An arginine on a short helix marked the site, with the exposed backbone of the helix's first turn beside it and several other basic side chains nearby. It belonged to the target, a bacterial methylated-DNA--[protein]-cysteine S-methyltransferase, against which an 80-residue minibinder was edited. All structures and outcomes described here were computed, not measured.

Target sequence: MNELSVVLKKIKKYTEFQQKVWLACLKIPKGQTKSYKWIARQIARAKAYRAVGTALAKNPFAPVIPCHRVIKSNGEIGGYSGTGGIKAKTAILKREKCKKL

Starting binder sequence: MSERNERIMREMFEVVAANLGDSQASYRRADDAMMAIVEKHGVSNDERREILAALRIRLEAKYGKDKAENVVAHQEVKNQ

The predicted pose of the binder on its target:
Amino acid sequence: MNELSVVLKKIKKYTEFQQKVWLACLKIPKGQTKSYKWIARQIARAKAYRAVGTALAKNPFAPVIPCHRVIKSNGEIGGYSGTGGIKAKTAILKREKCKKL
Amino acid sequence: MSERNERIMREMFEVVAANLGDSQASYRRADDAMMAIVEKHGVSNDERREILAALRIRLEAKYGKDKAENVVAHQEVKNQ
């Protein structure tokens, strides 16, 4: 069982909203970023972008669930739940060759 | 709604009111405070659904539908 398969079993114990947010993150390819609002639209909760932010901040599976690929609509990085905070998020995005950085 | 669940709902409303503002961090703080109440009282999923439905009504009255949605959506649990 690979690391992603293990994570996909583990997310079942979290709220339905958290699961939907994290699964939407998995759709974002390496080298791309999406906004919190994009995630909210993907899960059919277009107004819930603050709740999306809460779910991403509480992601215990970074970077397997790639919450670092979610940034603010204005291009600002935002927070990161993984080790190293915003500096680590910026470094990961640069290593992934995201154009907006 | 039971007297127990009404008291828990009011406790949740108070911690949301104490923490919620316009920043992303305030939504996280409100959510953490609500989870502490869930844990403190041993709130079941059935109780949580009932409490959140009532809480949403009060939050909509104070903050409007968009803010209320952003507080309660993260707490939603499956119907079981």

That arginine, Arg50, was met by the binder's Asp22, Gln24, Tyr27 and Asn70. The binder's second helix ran from there towards the target's Thr54 and Lys58, while its fourth helix passed the target's Arg45, Ala48 and Phe17. Each trial was made on the best design so far, called the parent.

Trial 1 made Q24E in the second helix, and of parent and variant, the better predicted binder was the parent. The binder's Gln24 had hydrogen-bonded to the backbone of the target's Arg50 and rested against Arg50 and Gly53. Glutamate exchanged these contacts for a salt bridge with Arg50, which suggested that a complementary charge did not repay the loss of the neutral amide's fit.

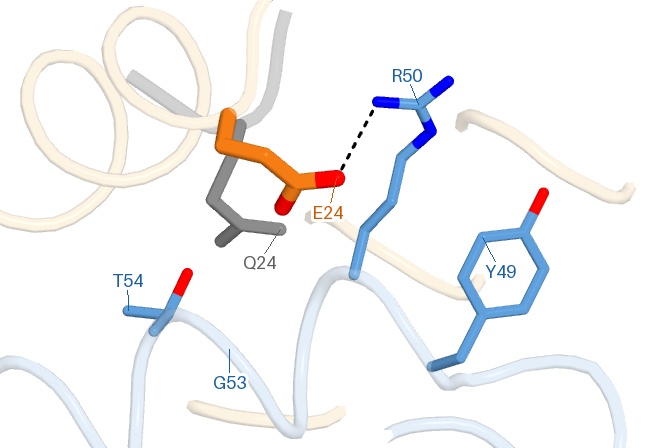
Q24E is shown with the old side chain in gray, the new one in orange, and the target's Tyr49, Arg50, Gly53 and Thr54 in blue. Only one of the repeated predictions is pictured each time, with dashes for its possible hydrogen bonds; a bond that most other predictions lack is treated as absent in the text.

Trial 2 combined D31E in the second helix with N70D in the fourth, and the variant was predicted to perform far worse than the parent. Binder position 31 gave up its salt bridge to the target's Lys58 for a hydrogen bond to Thr54. The binder's Asn70 had hydrogen-bonded to the target backbone at Lys47, Tyr49, Arg50 and Ala51, whereas aspartate kept only the bonds to Arg50 and Ala51. Among other shifts, the binder's His74 lost the target's Thr15 and Gln18. Either edit could have contributed.

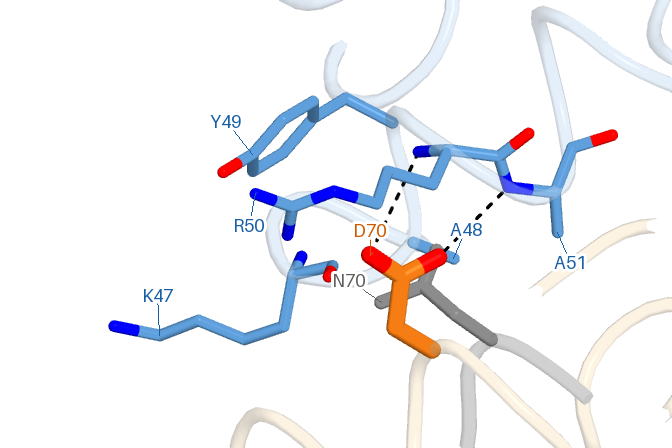
N70D is shown beside the target's Lys47, Ala48, Tyr49, Arg50 and Ala51.

Trial 3 introduced Q75L and K78T near the C-terminus, and with both in place the binder was predicted to outperform the parent. Leu75, in the binder's fourth helix, only grazed the target's Thr15, as glutamine had. In the following loop, lysine had scarcely reached the target's Glu16, but threonine lay against it and formed a hydrogen bond. This was the clearer structural change, although the pair could not be separated. Both edits were carried forward.

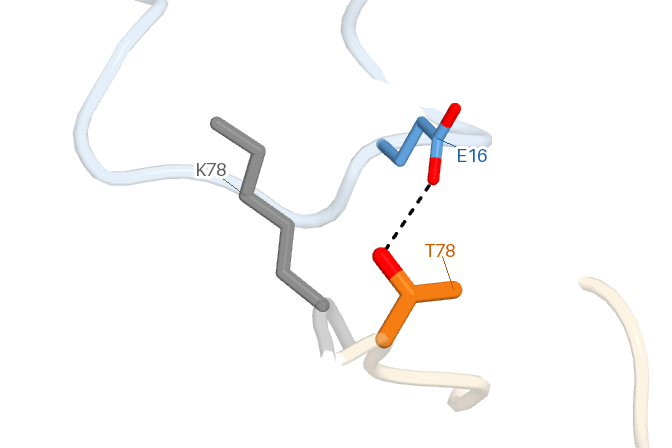
K78T is shown with the target's Glu16.

Trial 4 made A73W in the fourth helix, and the variant was expected to fall far short of the parent in binding. The binder's Ala73 had sat against the target's Phe17, and with tryptophan the complex could not be modelled reliably. The indole was probably too large for a space that suited a methyl group.

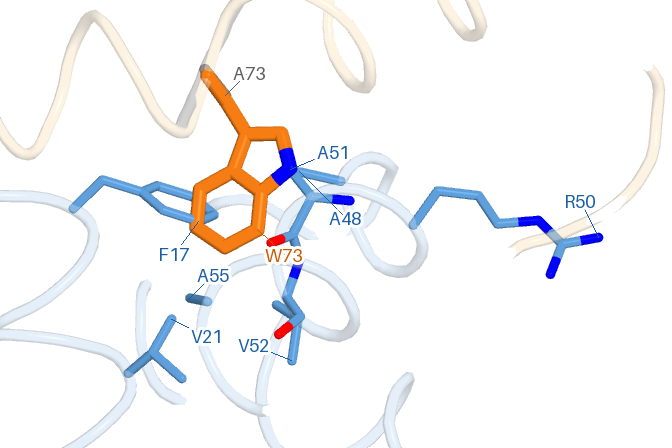
A73W is laid onto the parent's pose among target residues including Phe17, Val21, Ala51 and Ala55.

Trial 5 made Y27E in the second helix, and the parent was by far the better predicted binder of the two. The binder's Tyr27 had leaned on the target's Arg50, whereas the variant found no dependable placement. An aromatic ring offers arginine a broad surface, which a carboxylate apparently could not replace despite its favorable charge.

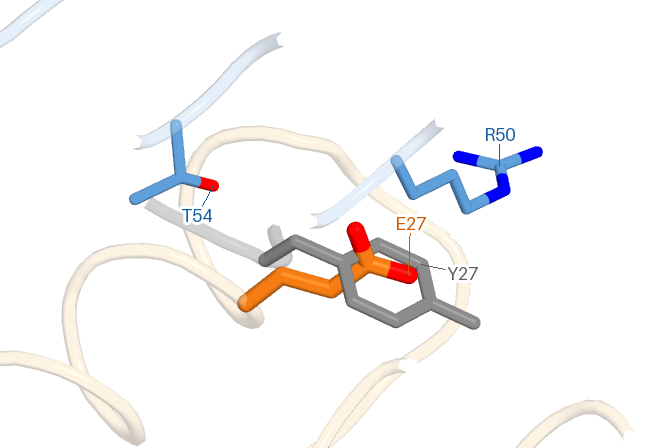
Y27E is shown near the target's Arg50 and Thr54.

Trial 6 made D32Q in the second helix, and the variant was predicted to perform better than the parent. The binder's Asp32 had formed a salt bridge with the target's Lys58, while glutamine made no lasting contact. Elsewhere, the binder's Gln24 gained a hydrogen bond to the target's Thr54, and the target's Lys58 lay against the binder's Asp31 and near its like-charged Arg28. The binder's His74 lost the target's Gln18 and Ala55. These mixed changes did not clearly explain the gain. D32Q was carried forward with Q75L and K78T.

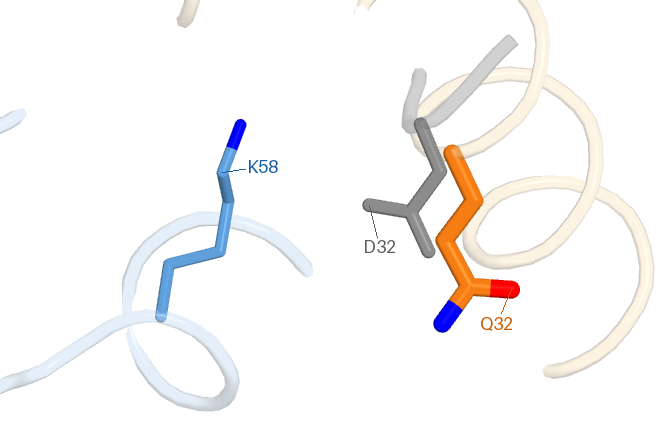
D32Q is shown with the target's Lys58.

Trial 7 made N70D alone, and with it the binder was predicted to underperform the parent by a wide margin. Aspartate still touched the target's Ala48 and Arg50 and bonded to the backbone of Tyr49, Arg50 and Ala51, but the bond to Lys47 disappeared. Asparagine can both donate and accept hydrogen bonds, while charged aspartate can only accept them, so this turn of the target probably required a donor as well.

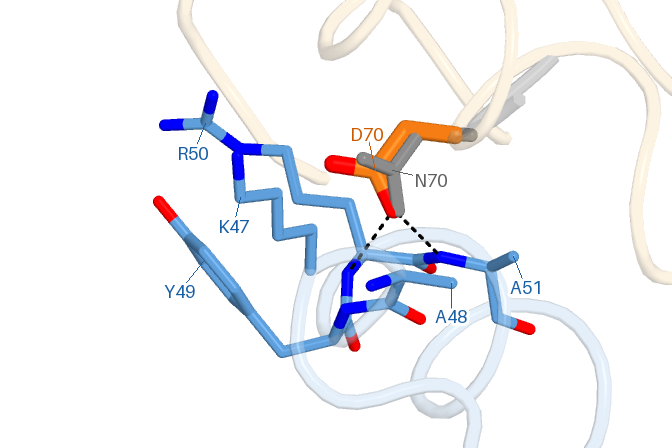
N70D is shown against the target segment from Lys47 to Ala51.

Trial 8 paired Q24Y with M35D, both in the second helix, and the variant was expected to bind far less well than the parent. The binder's Gln24 had fitted against the target's Arg50, Gly53 and Thr54, whereas its Met35 had merely brushed the target's Lys58. No reliable arrangement emerged for the variant. Crowding by tyrosine was plausible, but the new aspartate could not be excluded as a cause.

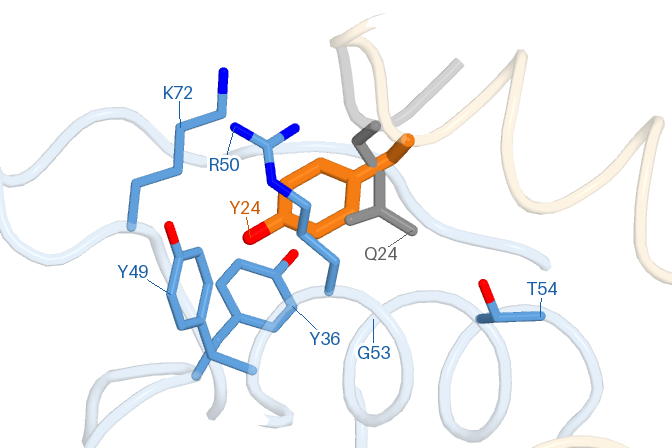
Q24Y is shown among target residues including Tyr49, Arg50, Gly53 and Thr54.

Trial 9 repeated Q24E on the current parent, which was much the better predicted binder of the two. Glutamine now hydrogen-bonded to the target's Thr54 as well as the Arg50 backbone, and this time the glutamate variant could not be positioned with confidence. The penalty may have exceeded that in trial 1 because more depended on the amide.

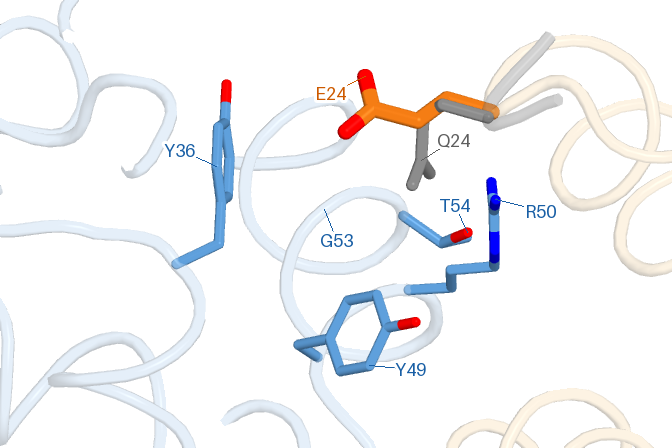
Q24E is shown with the target's Tyr36, Tyr49, Arg50, Gly53 and Thr54.

Trial 10 made R28E in the second helix, and the variant was predicted to perform on par with the parent. The binder's Arg28 had rested on the target's Ala57, close to the positive charge of Lys58. Glutamate removed that like-charge pairing but only skimmed the target's Gly53, Thr54 and Ala57. Relief of repulsion may have offset lost packing, or neither mattered much. The edit was not kept.

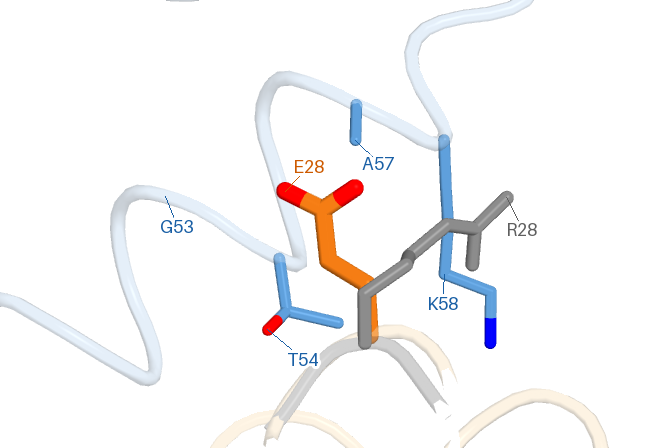
R28E is shown facing the target's Gly53, Thr54, Ala57 and Lys58.

Trial 11 made R28I, and with it the binder was predicted to roughly match the parent. Isoleucine preserved the contact with the target's Ala57 without placing a positive charge near Lys58. Since even this brought no clear gain, the repulsion was probably minor and the position tolerant. The parent retained Arg28.

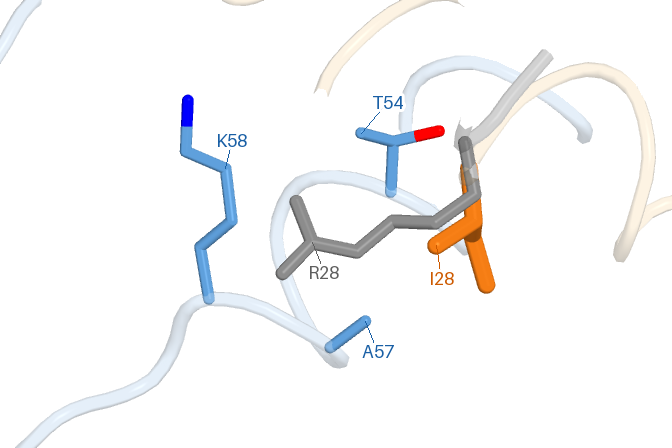
R28I is shown beside the target's Thr54, Ala57 and Lys58.

Trial 12 made A73F, and the variant was expected to fall far below the parent in binding. Alanine's contact with the target's Phe17 gave way to an uncertain binding mode. Aromatic rings often pair well, but only where there is room, and this result, like that for tryptophan, implied that the fourth helix lay too close to the target to admit one.

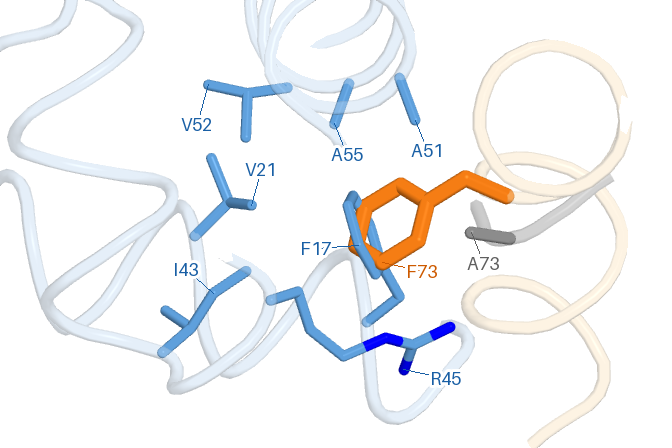
A73F is laid onto the parent's pose among target residues including Phe17, Val21, Ile43 and Ala51.

Trial 13 combined Q24E with H74Q in the fourth helix, and the better predicted binder was the parent, by a large margin. The binder's Glu24 traded glutamine's hydrogen bonds for a salt bridge to the target's Arg50. The binder's His74 had lain against the target's Phe17 and Thr54 and made a backbone hydrogen bond to Thr15, while its replacement made only a backbone hydrogen bond to the target's Lys58. The binder's Arg28 and Asp31 also lost packing, suggesting a shifted interface. Because Q24E alone had been very costly, the share due to H74Q remained unknown.

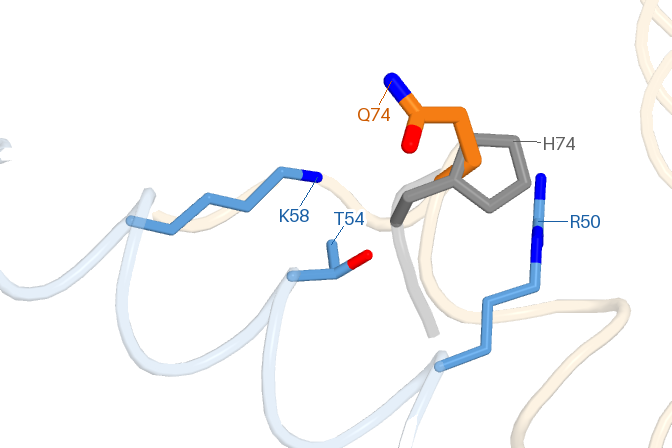
H74Q is shown with the target's Arg50, Thr54 and Lys58, with the parent laid onto the variant's pose.

Trial 14 made Y27Q, and the variant was predicted to perform far worse than the parent. Without the tyrosine ring against the target's Arg50, no trustworthy complex was obtained. Neutral glutamine thus fared like glutamate, which pointed to loss of the ring, more than added charge, as the likely cause in both trials.

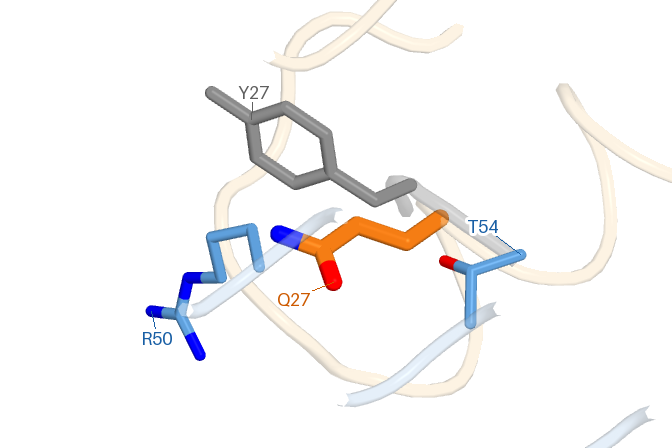
Y27Q is laid onto the parent's pose beside the target's Arg50 and Thr54.

Trial 15 made N70Y, and with it the binder was predicted to underperform the parent severely. Asparagine had nestled against the target's Ala48 and Arg50 while bonding to the surrounding backbone, and the tyrosine variant had no well-defined position. A long, rigid phenol presumably could neither fit this turn nor reproduce the amide's hydrogen bonds.

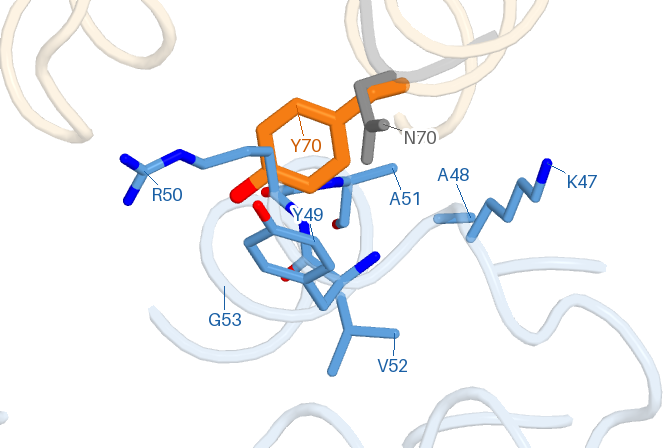
N70Y is laid onto the parent's pose along the target segment from Lys47 to Gly53.

Trial 16 combined Q24D with the reversion T78K, and the variant was expected to fall short of the parent in binding. The binder's Asp24 formed salt bridges with the target's Arg50 and Lys72 but lost glutamine's hydrogen bonds and close packing. The binder's Lys78 lay against the target's Glu16, with a salt bridge replacing threonine's hydrogen bond. The added ion pairs apparently did not make up for the contacts they displaced, although the loss could not be assigned to either edit.

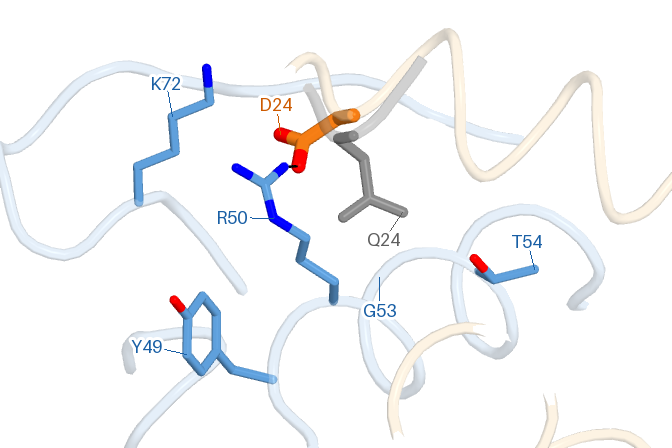
Q24D is shown with the target's Tyr49, Arg50, Gly53, Thr54 and Lys72.

Trial 17 paired N70D with H74Q, and of the two designs the parent was predicted to be the far better binder. The edits altered both the fourth helix's hold on the target backbone around Arg50 and its contact with the target's Phe17 and Thr54, and the variant could not be placed reliably. N70D alone had already caused a large loss, so the effect of H74Q again went unresolved.

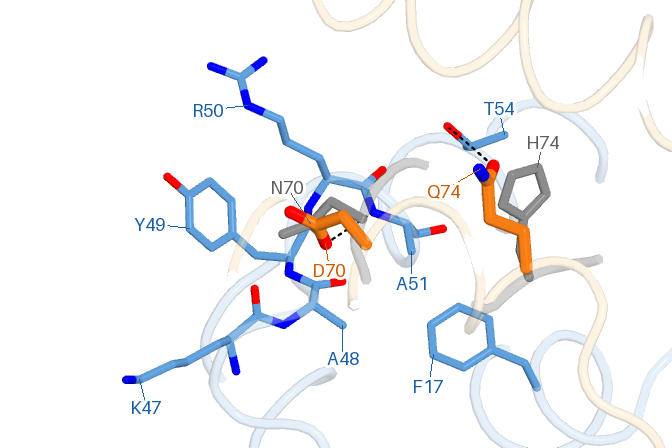
N70D and H74Q are shown with the target's Phe17, Thr54 and the segment from Lys47 to Ala51.

Trial 18 combined Q24H with D66S in the fourth helix, and the variant was predicted to perform far worse than the parent. The binder's Asp66 had lain against the target's Lys47 in a salt bridge, which serine cannot form. Histidine, though polar, may have lacked the reach and flexibility with which glutamine met the target's Arg50 and Thr54. The modelled complex was too uncertain to distinguish these explanations.

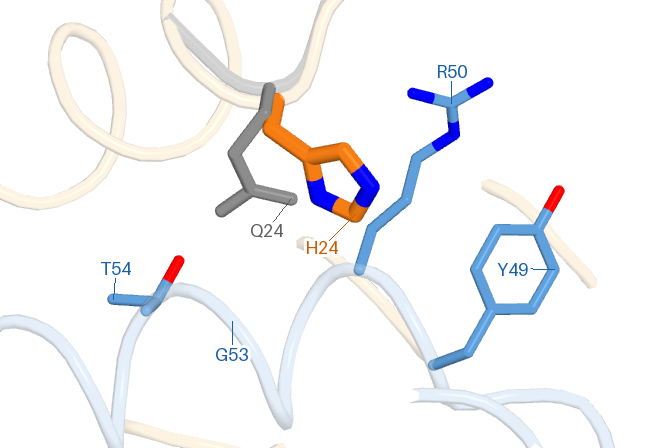
Q24H is shown near the target's Tyr49, Arg50, Gly53 and Thr54.

The best design overall was the one from trial 6, carrying D32Q, Q75L and K78T. It was predicted to bind better than the starting design, and its interface was modelled with confidence.

Final binder sequence: MSERNERIMREMFEVVAANLGDSQASYRRADQAMMAIVEKHGVSNDERREILAALRIRLEAKYGKDKAENVVAHLEVTNQ

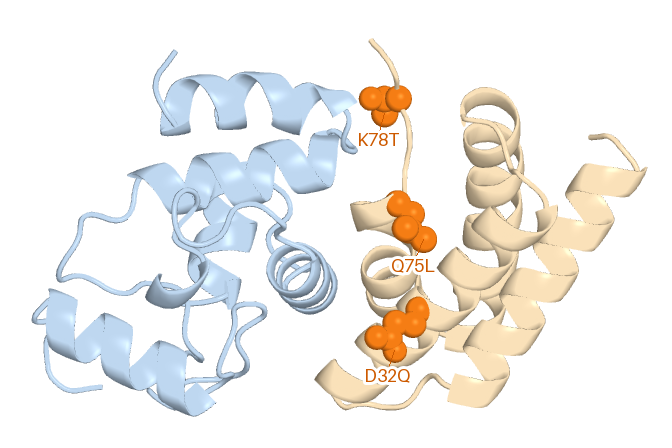
The final complex is shown with the target in pale blue, the binder in pale orange, and the side chains changed by D32Q, Q75L and K78T as orange spheres.

Taken together, the predictions favored a binder that fitted closely around the target's Arg50 and its neighboring backbone. On the binder, this meant the neutral amides of Gln24 and Asn70 for hydrogen bonding, the aromatic ring of Tyr27 against the arginine, and a small residue, Ala73, opposite the target's Phe17. Around this core, the binder's Asp31, Asp66 and Glu69 paired with the target's Lys58, Lys47 and Arg45, respectively, and its His74 lay on the target's Phe17 and Thr54, although none of these binder positions was edited alone. At the binder's margins, glutamine was preferred to aspartate at position 32, Leu75 and Thr78 were favored as a pair, and position 28 accepted basic, acidic or hydrophobic side chains.

The predictions disfavored large rings at binder positions 70 and 73, removal of the ring at 27, and acids in place of the amides at 24 and 70. Although the site was rich in positive charge, no trial that added an acidic residue improved predicted binding, and shape and hydrogen bonding appeared to count for more than additional salt bridges.